Shaping a minibinder against a squalene/phytoene synthase family protein

The starting design is a 73-residue minibinder that rests two helices and their connecting loop against a squalene/phytoene synthase family protein from Hyphomonadaceae. All structures and binding outcomes here are computed predictions, with no experiments behind them.

Target sequence: MTSPASDSLKEIHMRLDERVRAMDEPRWLASRYAAEADRTALIVLYAFYYELARVRVAVTDQTMGQIRFQWWRDALNEIEQGQLREHDVVQALADQIAGARLEAPTLTALIERHEAAFLEQDRSLEPEDLLISVAARCLDPAATLEKPLADIALEWAALRRSEARTHLLPRQKIAARIRPALAHLRLRHLWQQDPNPSALKTRLSVLMAMLTGRI

Starting binder: MKKKKKLSEEEREKVKRNFKKILKKIYKLVDDGDVNPEVPEEIKEILELMKEKLRNYGFDEEEIEKLFEEVKQ

Modelled complex:
């Protein structure tokens, strides 16, 4: 079948890479340290995550929001049946599912958590903790993230929303193989000390997470 | 934020020491590994930002080049 978007997968992945950079530079920076196939999987995962996050920006009506989340469920089900909607993220997800780098049940869990947060009108319920677990498993299928890392993901997300903290959770050591999925979490320490850090400080912080494994 | 200012000689030496420490860690990363093509590009960006910071401290291009050469030794 000809591409529904008239774009090649290469063009789609390049566009999603630029989109993720614009929406989540910290995760984009961390992804630069992953090998090409792993980096592509991370970028597709993050692009999908932000499509779900966009629902709360696009609509305030709960029924319309539920319809949008159902669209994503239907899109994933259709991928499993060999059908692709005309949407760059859907086509990229299908590519990654076919390669076994992402799994439809995992992506569905992200939809469920985002919908729950939307219906509760509570961004703290958005699945930042599940996201890092899914991302780590893209790099290492055997990865299991313990509760301190889940709590750190939520702390990182809160700091990114400019929610001040008097006390940060302690640093954690992470295995080398999954560092590109988690290195951005070190930035919570930088942001606590300097809410508007330079590009150099930001990039060095991510590099230090890669070198030491400490976030 | 622009950081161009006149530093005392003591302050200049402290800046050099701090930058050399960072550069040594960066070069060891490059030397130690099979790195994917994106890692060299990220490292290049970091090095350019470091040079820009040194320029804002008042170091000229010859001083910056010498500092980088000393670390490569």
């Amino acid at each position: 079948m000809t591409s529904p978007a008239s774009d090649s997968l290469k063009e789609i992945h390049m566009r999603l890479d630029e989109r993720v950079r614009a929406m989540d530079e910290p995760r984009w920076l961390a992804s630069r340290y992953a090998a090409e196939a792993d980096r592509t999987a991370l970028i597709v995962l993050y692009a999908f995550y932000y499509e779900l996050a966009r629902v709360r920006v696009a609509v305030t009506d709960q029924t319309m929001g539920q319809i949008r989340f159902q669209w994503w469920r239907d899109a994933l089900n259709e991928i499993e049946q060999g059908q692709l909607r005309e949407h760059d993220v859907v086509q990229a997800l299908a590519d990654q599912i076919a390669g076994a780098r992402l799994e439809a049940p995992t992506l569905t869990a992200l939809i469920e958590r985002h919908e729950a947060a939307f219906l509760e009108q509570d961004r703290s319920l958005e699945p930042e903790d599940l996201l890092i677990s899914v991302a780590a498993r893209c790099l290492d299928p055997a990865a299991t993230l313990e509760k301190p890392l889940a709590d750190i993901a939520l702390e990182w997300a809160a700091l990114r929303r400019s929610e001040a903290r008097t006390h940060l959770l302690p640093r954690q050591k992470i295995a080398a193989r999954i560092r590109p999925a988690l290195a951005h979490l070190r930035l919570r320490h930088l942001w606590q000390q300097d809410p508007n850090p330079s590009a150099l400080k930001t990039r060095l912080s991510v590099l230090m997470a890669m070198l030491t494994g400490r976030i | 934020m622009k950081k161009k200012k006149k530093l005392s000689e003591e302050e200049r030496e402290k800046v050099k020491r701090n930058f050399k420490k960072i550069l040594k860690k960066i070069y060891k990363l490059v030397d130690d590994g099979d790195v994917n093509p994106e890692v060299p590009e990220e490292i290049k960006e970091i090095l350019e930002l470091m040079k820009e910071k040194l320029r804002n401290y008042g170091f000229d291009e010859e001083e910056i080049e010498k500092l980088f050469e000393e670390v490569k030794q």

The binder's Ile22, Ile26 and Leu29 in helix 1, and Ile43, Ile46, Leu49 and Met50 in helix 2, cover a hydrophobic stripe formed by target Leu200, Leu204, Leu207 and Leu211. Nearby, binder Glu38 and Glu42 form salt bridges with target Arg32 and Arg203, respectively. This design is the current lead until a trial improves on it, and only swaps from improving trials carry forward.

Trial 1. What do I22V and M50V do to affinity for the target?

Result: They lower predicted affinity. Binder Val22 still meets target Leu204, but Val50 only grazes target Leu200, and binder Glu38 loses its salt bridge. The shorter side chains probably cover the stripe less well, though neither swap can be blamed alone.

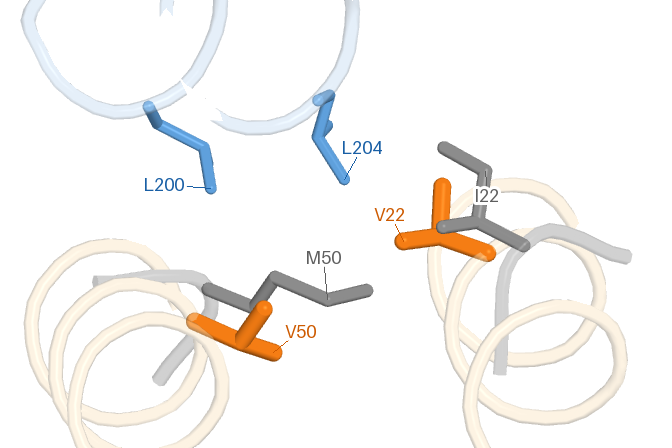
M50V and I22V beside target Leu200 and Leu204, with old side chains gray, new ones orange and target residues blue. Dashes in these pictures mark polar contacts in a single prediction; the text follows the consensus of the predictions, so the two can differ.

Trial 2. Would the V39Q and I46A variant bind better or worse than the current lead?

Result: Far worse, by prediction. In the lead, binder Val39 rests on target Tyr33, and Ile46 on target Arg203 and Leu207. The variant cannot be placed reliably, so lost hydrophobic packing along helix 2 is only a plausible explanation.

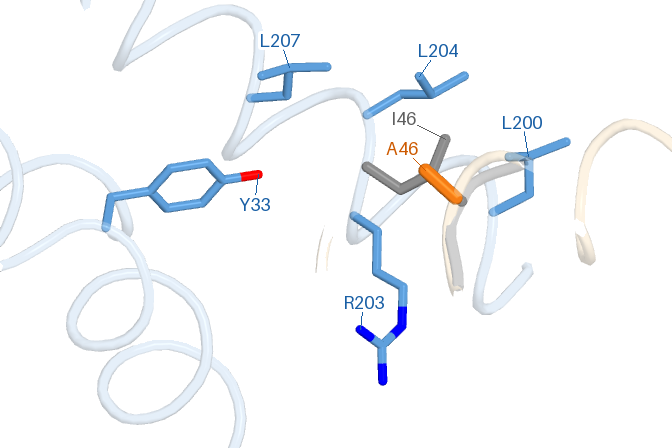
I46A, laid onto the earlier pose, near target Tyr33, Arg203, Leu204 and Leu207.

Trial 3. Are I22F and E38S likely to strengthen binding?

Result: No, they are predicted to weaken it. Binder Phe22 reaches target Leu207 as well as Leu204. Binder Ser38 hydrogen-bonds to target Arg39 and the Arg32 backbone but cannot keep the salt bridge. The added bulk, the lost charge or both could be responsible.

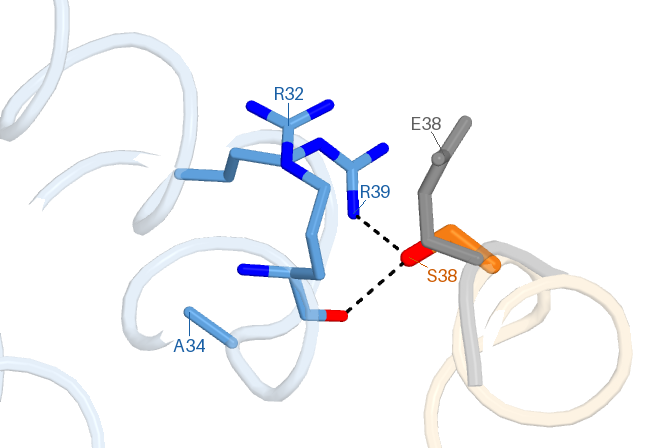
E38S with target Arg32, Ala34 and Arg39.

Trial 4. Can E42M be regarded as beneficial for engaging the target?

Result: Yes, the predicted gain is large, and this becomes the current lead. Binder Glu42 touches target Tyr33 and pairs with Arg203, whereas Met42 nestles against target Leu29, Arg32 and Tyr33. Binder Glu45 takes over the salt bridge, so the design appears to gain nonpolar packing while keeping a charge pair.

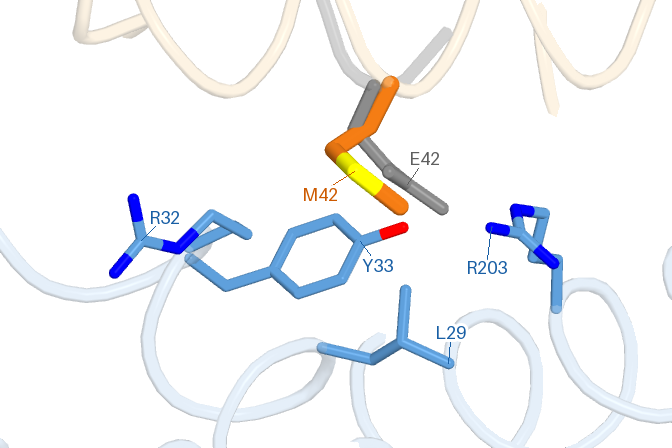
E42M with target Leu29, Arg32, Tyr33 and Arg203.

Trial 5. Does I46Q change how well the binder holds the target?

Result: Yes, the modelled hold is greatly reduced. Binder Gln46 touches target Arg203, Leu204 and Leu207 just as isoleucine does, but the binder shifts, and its Ile22 and Ile26 leave their former partners. Burying a polar amide among leucines is probably costly.

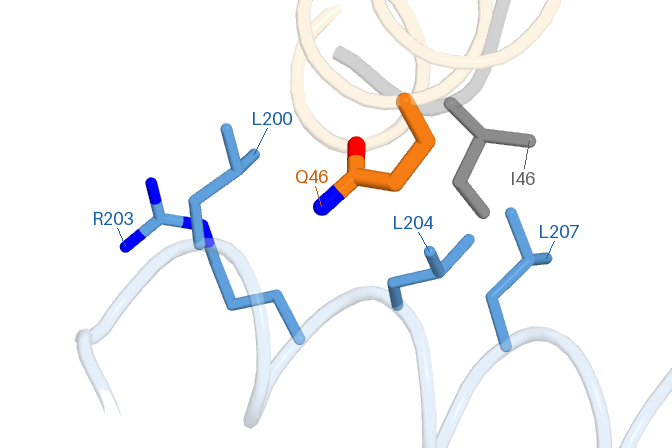
I46Q, with the old binder laid onto the new pose, near target Leu200, Arg203, Leu204 and Leu207.

Trial 6. If we swap in M42T, does the binder hold on any differently?

Result: Yes, it is predicted to lose hold. Binder Thr42 keeps target Tyr33 but gives up target Leu29 and Arg32, suggesting that this site rewards methionine's long nonpolar reach.

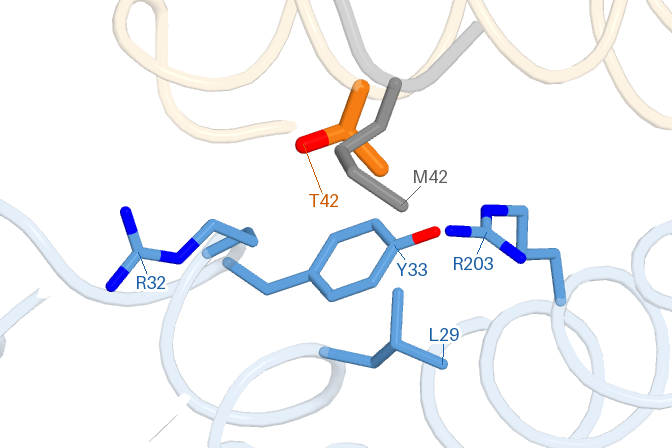
M42T with target Leu29, Arg32, Tyr33 and Arg203.

Trial 7. What do I22F and L29M do to affinity?

Result: They lower computed affinity. Binder Phe22 adds target Leu207, and binder Met29 spreads from target Leu211 to Tyr33 and Leu207, while binder Lys25 leaves target Met208. The two new side chains may crowd the same spot; touching more residues need not mean fitting better.

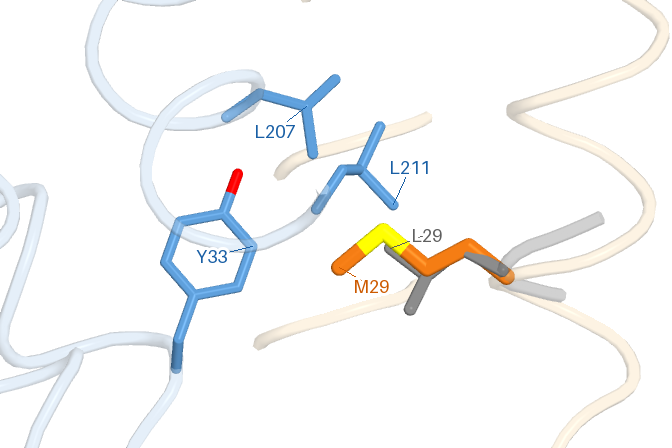
L29M with target Tyr33, Leu207 and Leu211.

Trial 8. Would M42Q with L49Y bind better or worse than the current lead?

Result: Far worse, in the model. Binder Gln42 abandons methionine's patch for target Arg203, and binder Tyr49 keeps target Leu200 but loses Ala199. Helix 1 contacts also rearrange. A polar residue at 42 plausibly hurts again, though the tyrosine may contribute.

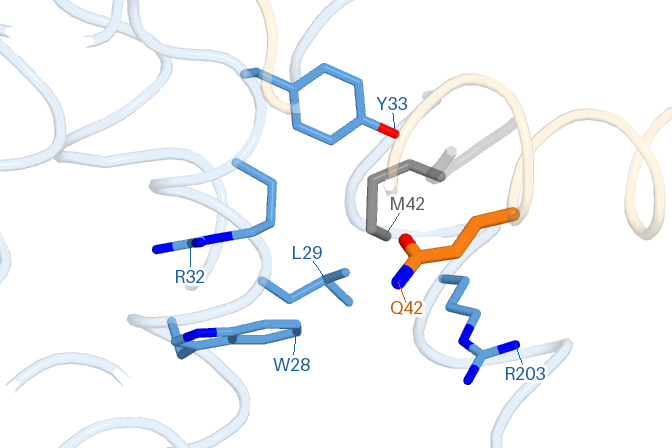
M42Q with target Trp28, Leu29, Arg32, Tyr33 and Arg203.

Trial 9. Is N36L likely to strengthen binding?

Result: Yes, predicted binding improves, and N36L joins E42M in the current lead. In the binder's loop, Asn36 hydrogen-bonds to the backbone of target Ala34, whereas Leu36 lies against target Pro180 and Met210. The binder shifts, its Leu29 gaining target Met208 and Thr212 while its Glu38 loses the salt bridge. The new hydrophobic patch seems to outweigh the lost polar bonds.

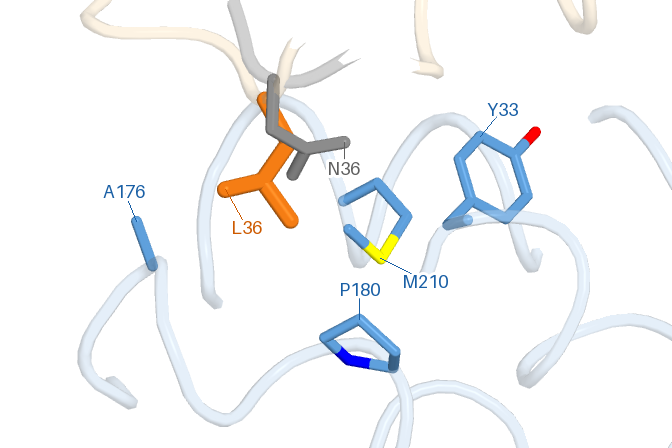
N36L, with the old binder laid onto the new pose, near target Tyr33, Ala176, Pro180 and Met210.

Trial 10. Can D34N be regarded as beneficial for engaging the target?

Result: No, it is predicted to be detrimental. The binder's loop residue Asp34 only brushes target Ala176, and Asn34 makes no lasting contact. Such a small change in contacts does not explain the decline.

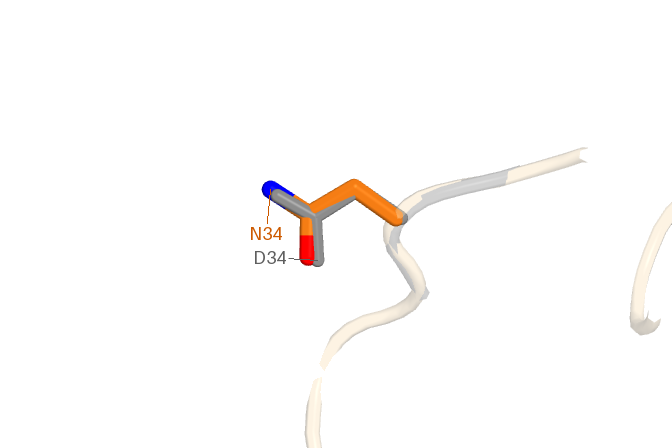
D34N, with no target residue close enough to be drawn.

Trial 11. Does K53R alter the binder's hold?

Result: No, the predicted hold is about the same. In helix 2, Lys53 skims target Leu200, while Arg53 settles against it and hydrogen-bonds to target Ser198. These added contacts bring no clear benefit, and the lead keeps lysine.

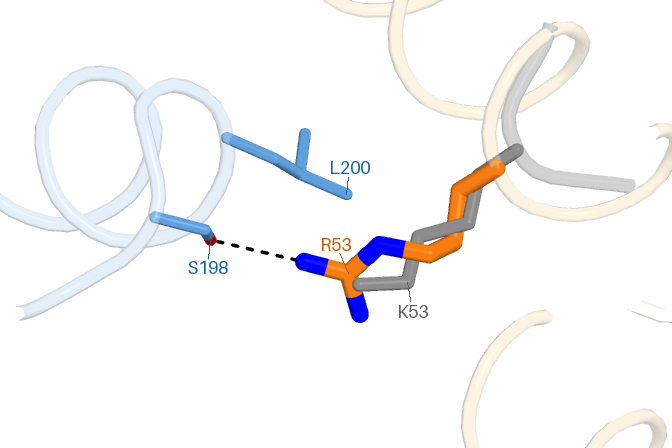
K53R with target Ser198 and Leu200.

Trial 12. If we swap in I43M, does the binder hold on any differently?

Result: Not really, according to the prediction. Both side chains lean on target Leu207 from helix 2, so they appear to do the same job. Isoleucine stays.

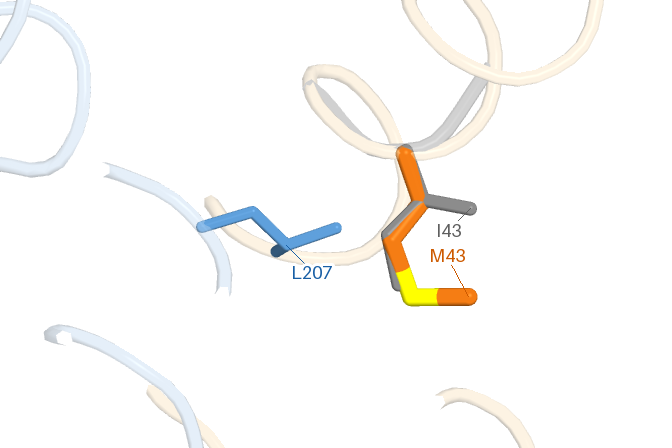
I43M with target Leu207.

Trial 13. What do E38M and I43P do to affinity?

Result: Nothing meaningful; predicted affinity holds steady. Binder Met38 keeps target Tyr33 but drops Ala34 and Ala35, and binder Pro43 loses target Leu207. Proline usually disturbs helices, but the binder repositions and its Val39 gains a backbone hydrogen bond with target Arg32, which may compensate. Neither swap is kept.

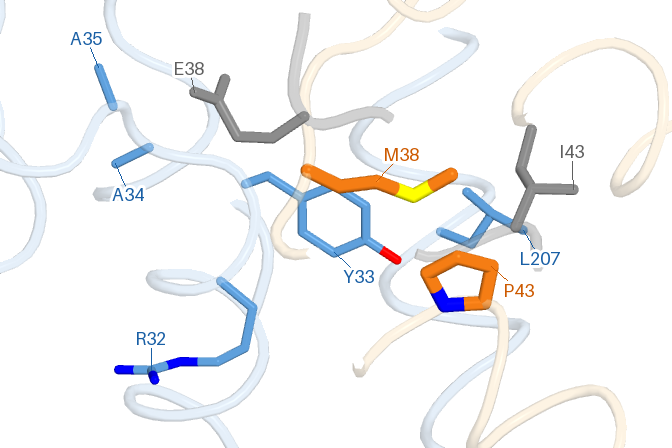
E38M and I43P with target Arg32, Tyr33, Ala34, Ala35 and Leu207.

Trial 14. Would L29W with E38Y bind better or worse than the current lead?

Result: Worse, by prediction. Binder Trp29 keeps target Leu211 but trades Met208 and Thr212 for Tyr33, Leu207 and Met210. Binder Tyr38 retains only target Ala35. Binder Leu36 loses its patch, perhaps displaced by the bulky tryptophan, although the two swaps are not tested separately.

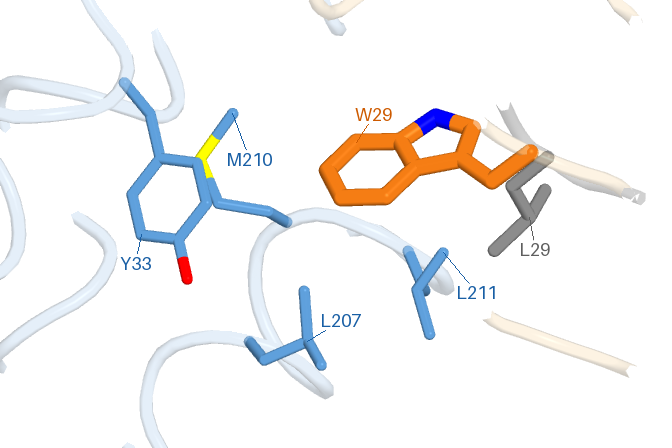
L29W, with the old binder laid onto the new pose, near target Tyr33, Leu207, Met210 and Leu211.

Trial 15. Are V30I and G33P likely to strengthen binding?

Result: Yes, computed binding improves, and both enter the current lead. Binder position 30 only grazes target Leu211 either way, and binder position 33 has no persistent contact before or after. However, binder Asp34 now rests on target Ala176, and binder Val35 on target Leu211. Replacing flexible glycine with proline may steady the loop, but the credit belongs to the pair.

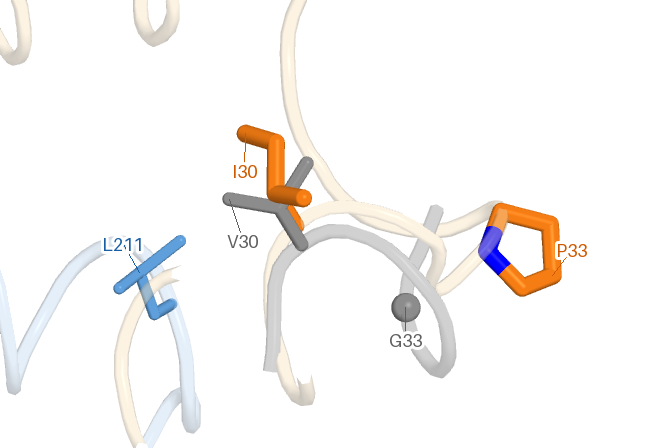
V30I and G33P with target Leu211.

Trial 16. Can K53L be regarded as beneficial for engaging the target?

Result: No, it is predicted to be highly detrimental. Binder Lys53 lightly touches target Ser198 and Leu200, and the leucine variant has no dependable placement. Those faint contacts cannot explain so large a loss, though the tolerance for arginine suggests that positive charge or polarity matters here.

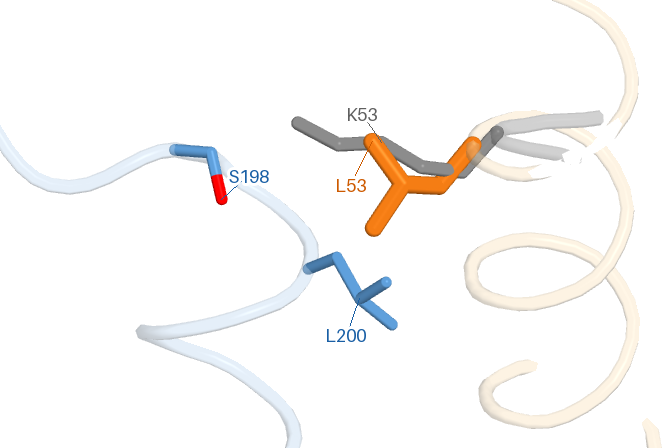
K53L, laid onto the earlier pose, near target Ser198 and Leu200.

The best design overall comes from trial 15 and carries V30I, G33P, N36L and E42M. It is predicted to bind far better than the start, with a confidently modelled interface.

Final binder: MKKKKKLSEEEREKVKRNFKKILKKIYKLIDDPDVLPEVPEMIKEILELMKEKLRNYGFDEEEIEKLFEEVKQ

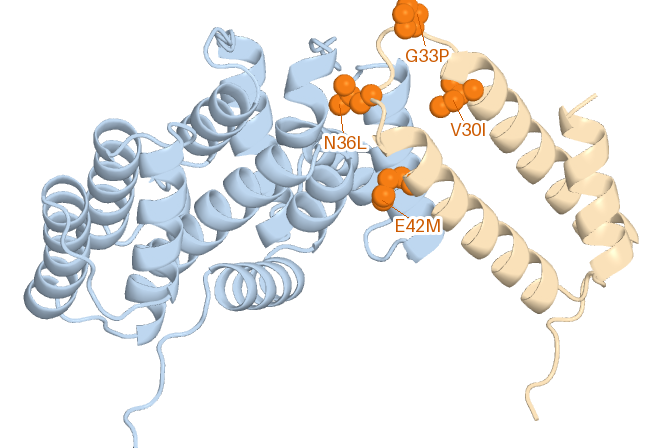
The final complex, with the target pale blue, the binder pale orange and side chains that differ from the start as orange spheres.

The predictions favor a binder that covers the target's leucine stripe with nonpolar side chains, here Phe19, Ile22, Ile26, Leu29, Ile43, Ile46 and Met50. They also favor a long nonpolar residue at binder position 42, against target Arg32 and Tyr33, and leucine at binder position 36, against target Pro180 and Met210. Around the binder's loop, they prefer Asp34 and the pairing of Ile30 with Pro33. Binder position 43 is tolerant, and 53 accepts lysine or arginine.

In the binder, the predictions argue against glutamine at 46, polar residues at 42, asparagine at 34 and leucine at 53. Trimming the side chains on the stripe, or adding aromatic bulk at 22, 29 or 49, also looks unfavorable, though that evidence comes only from paired swaps.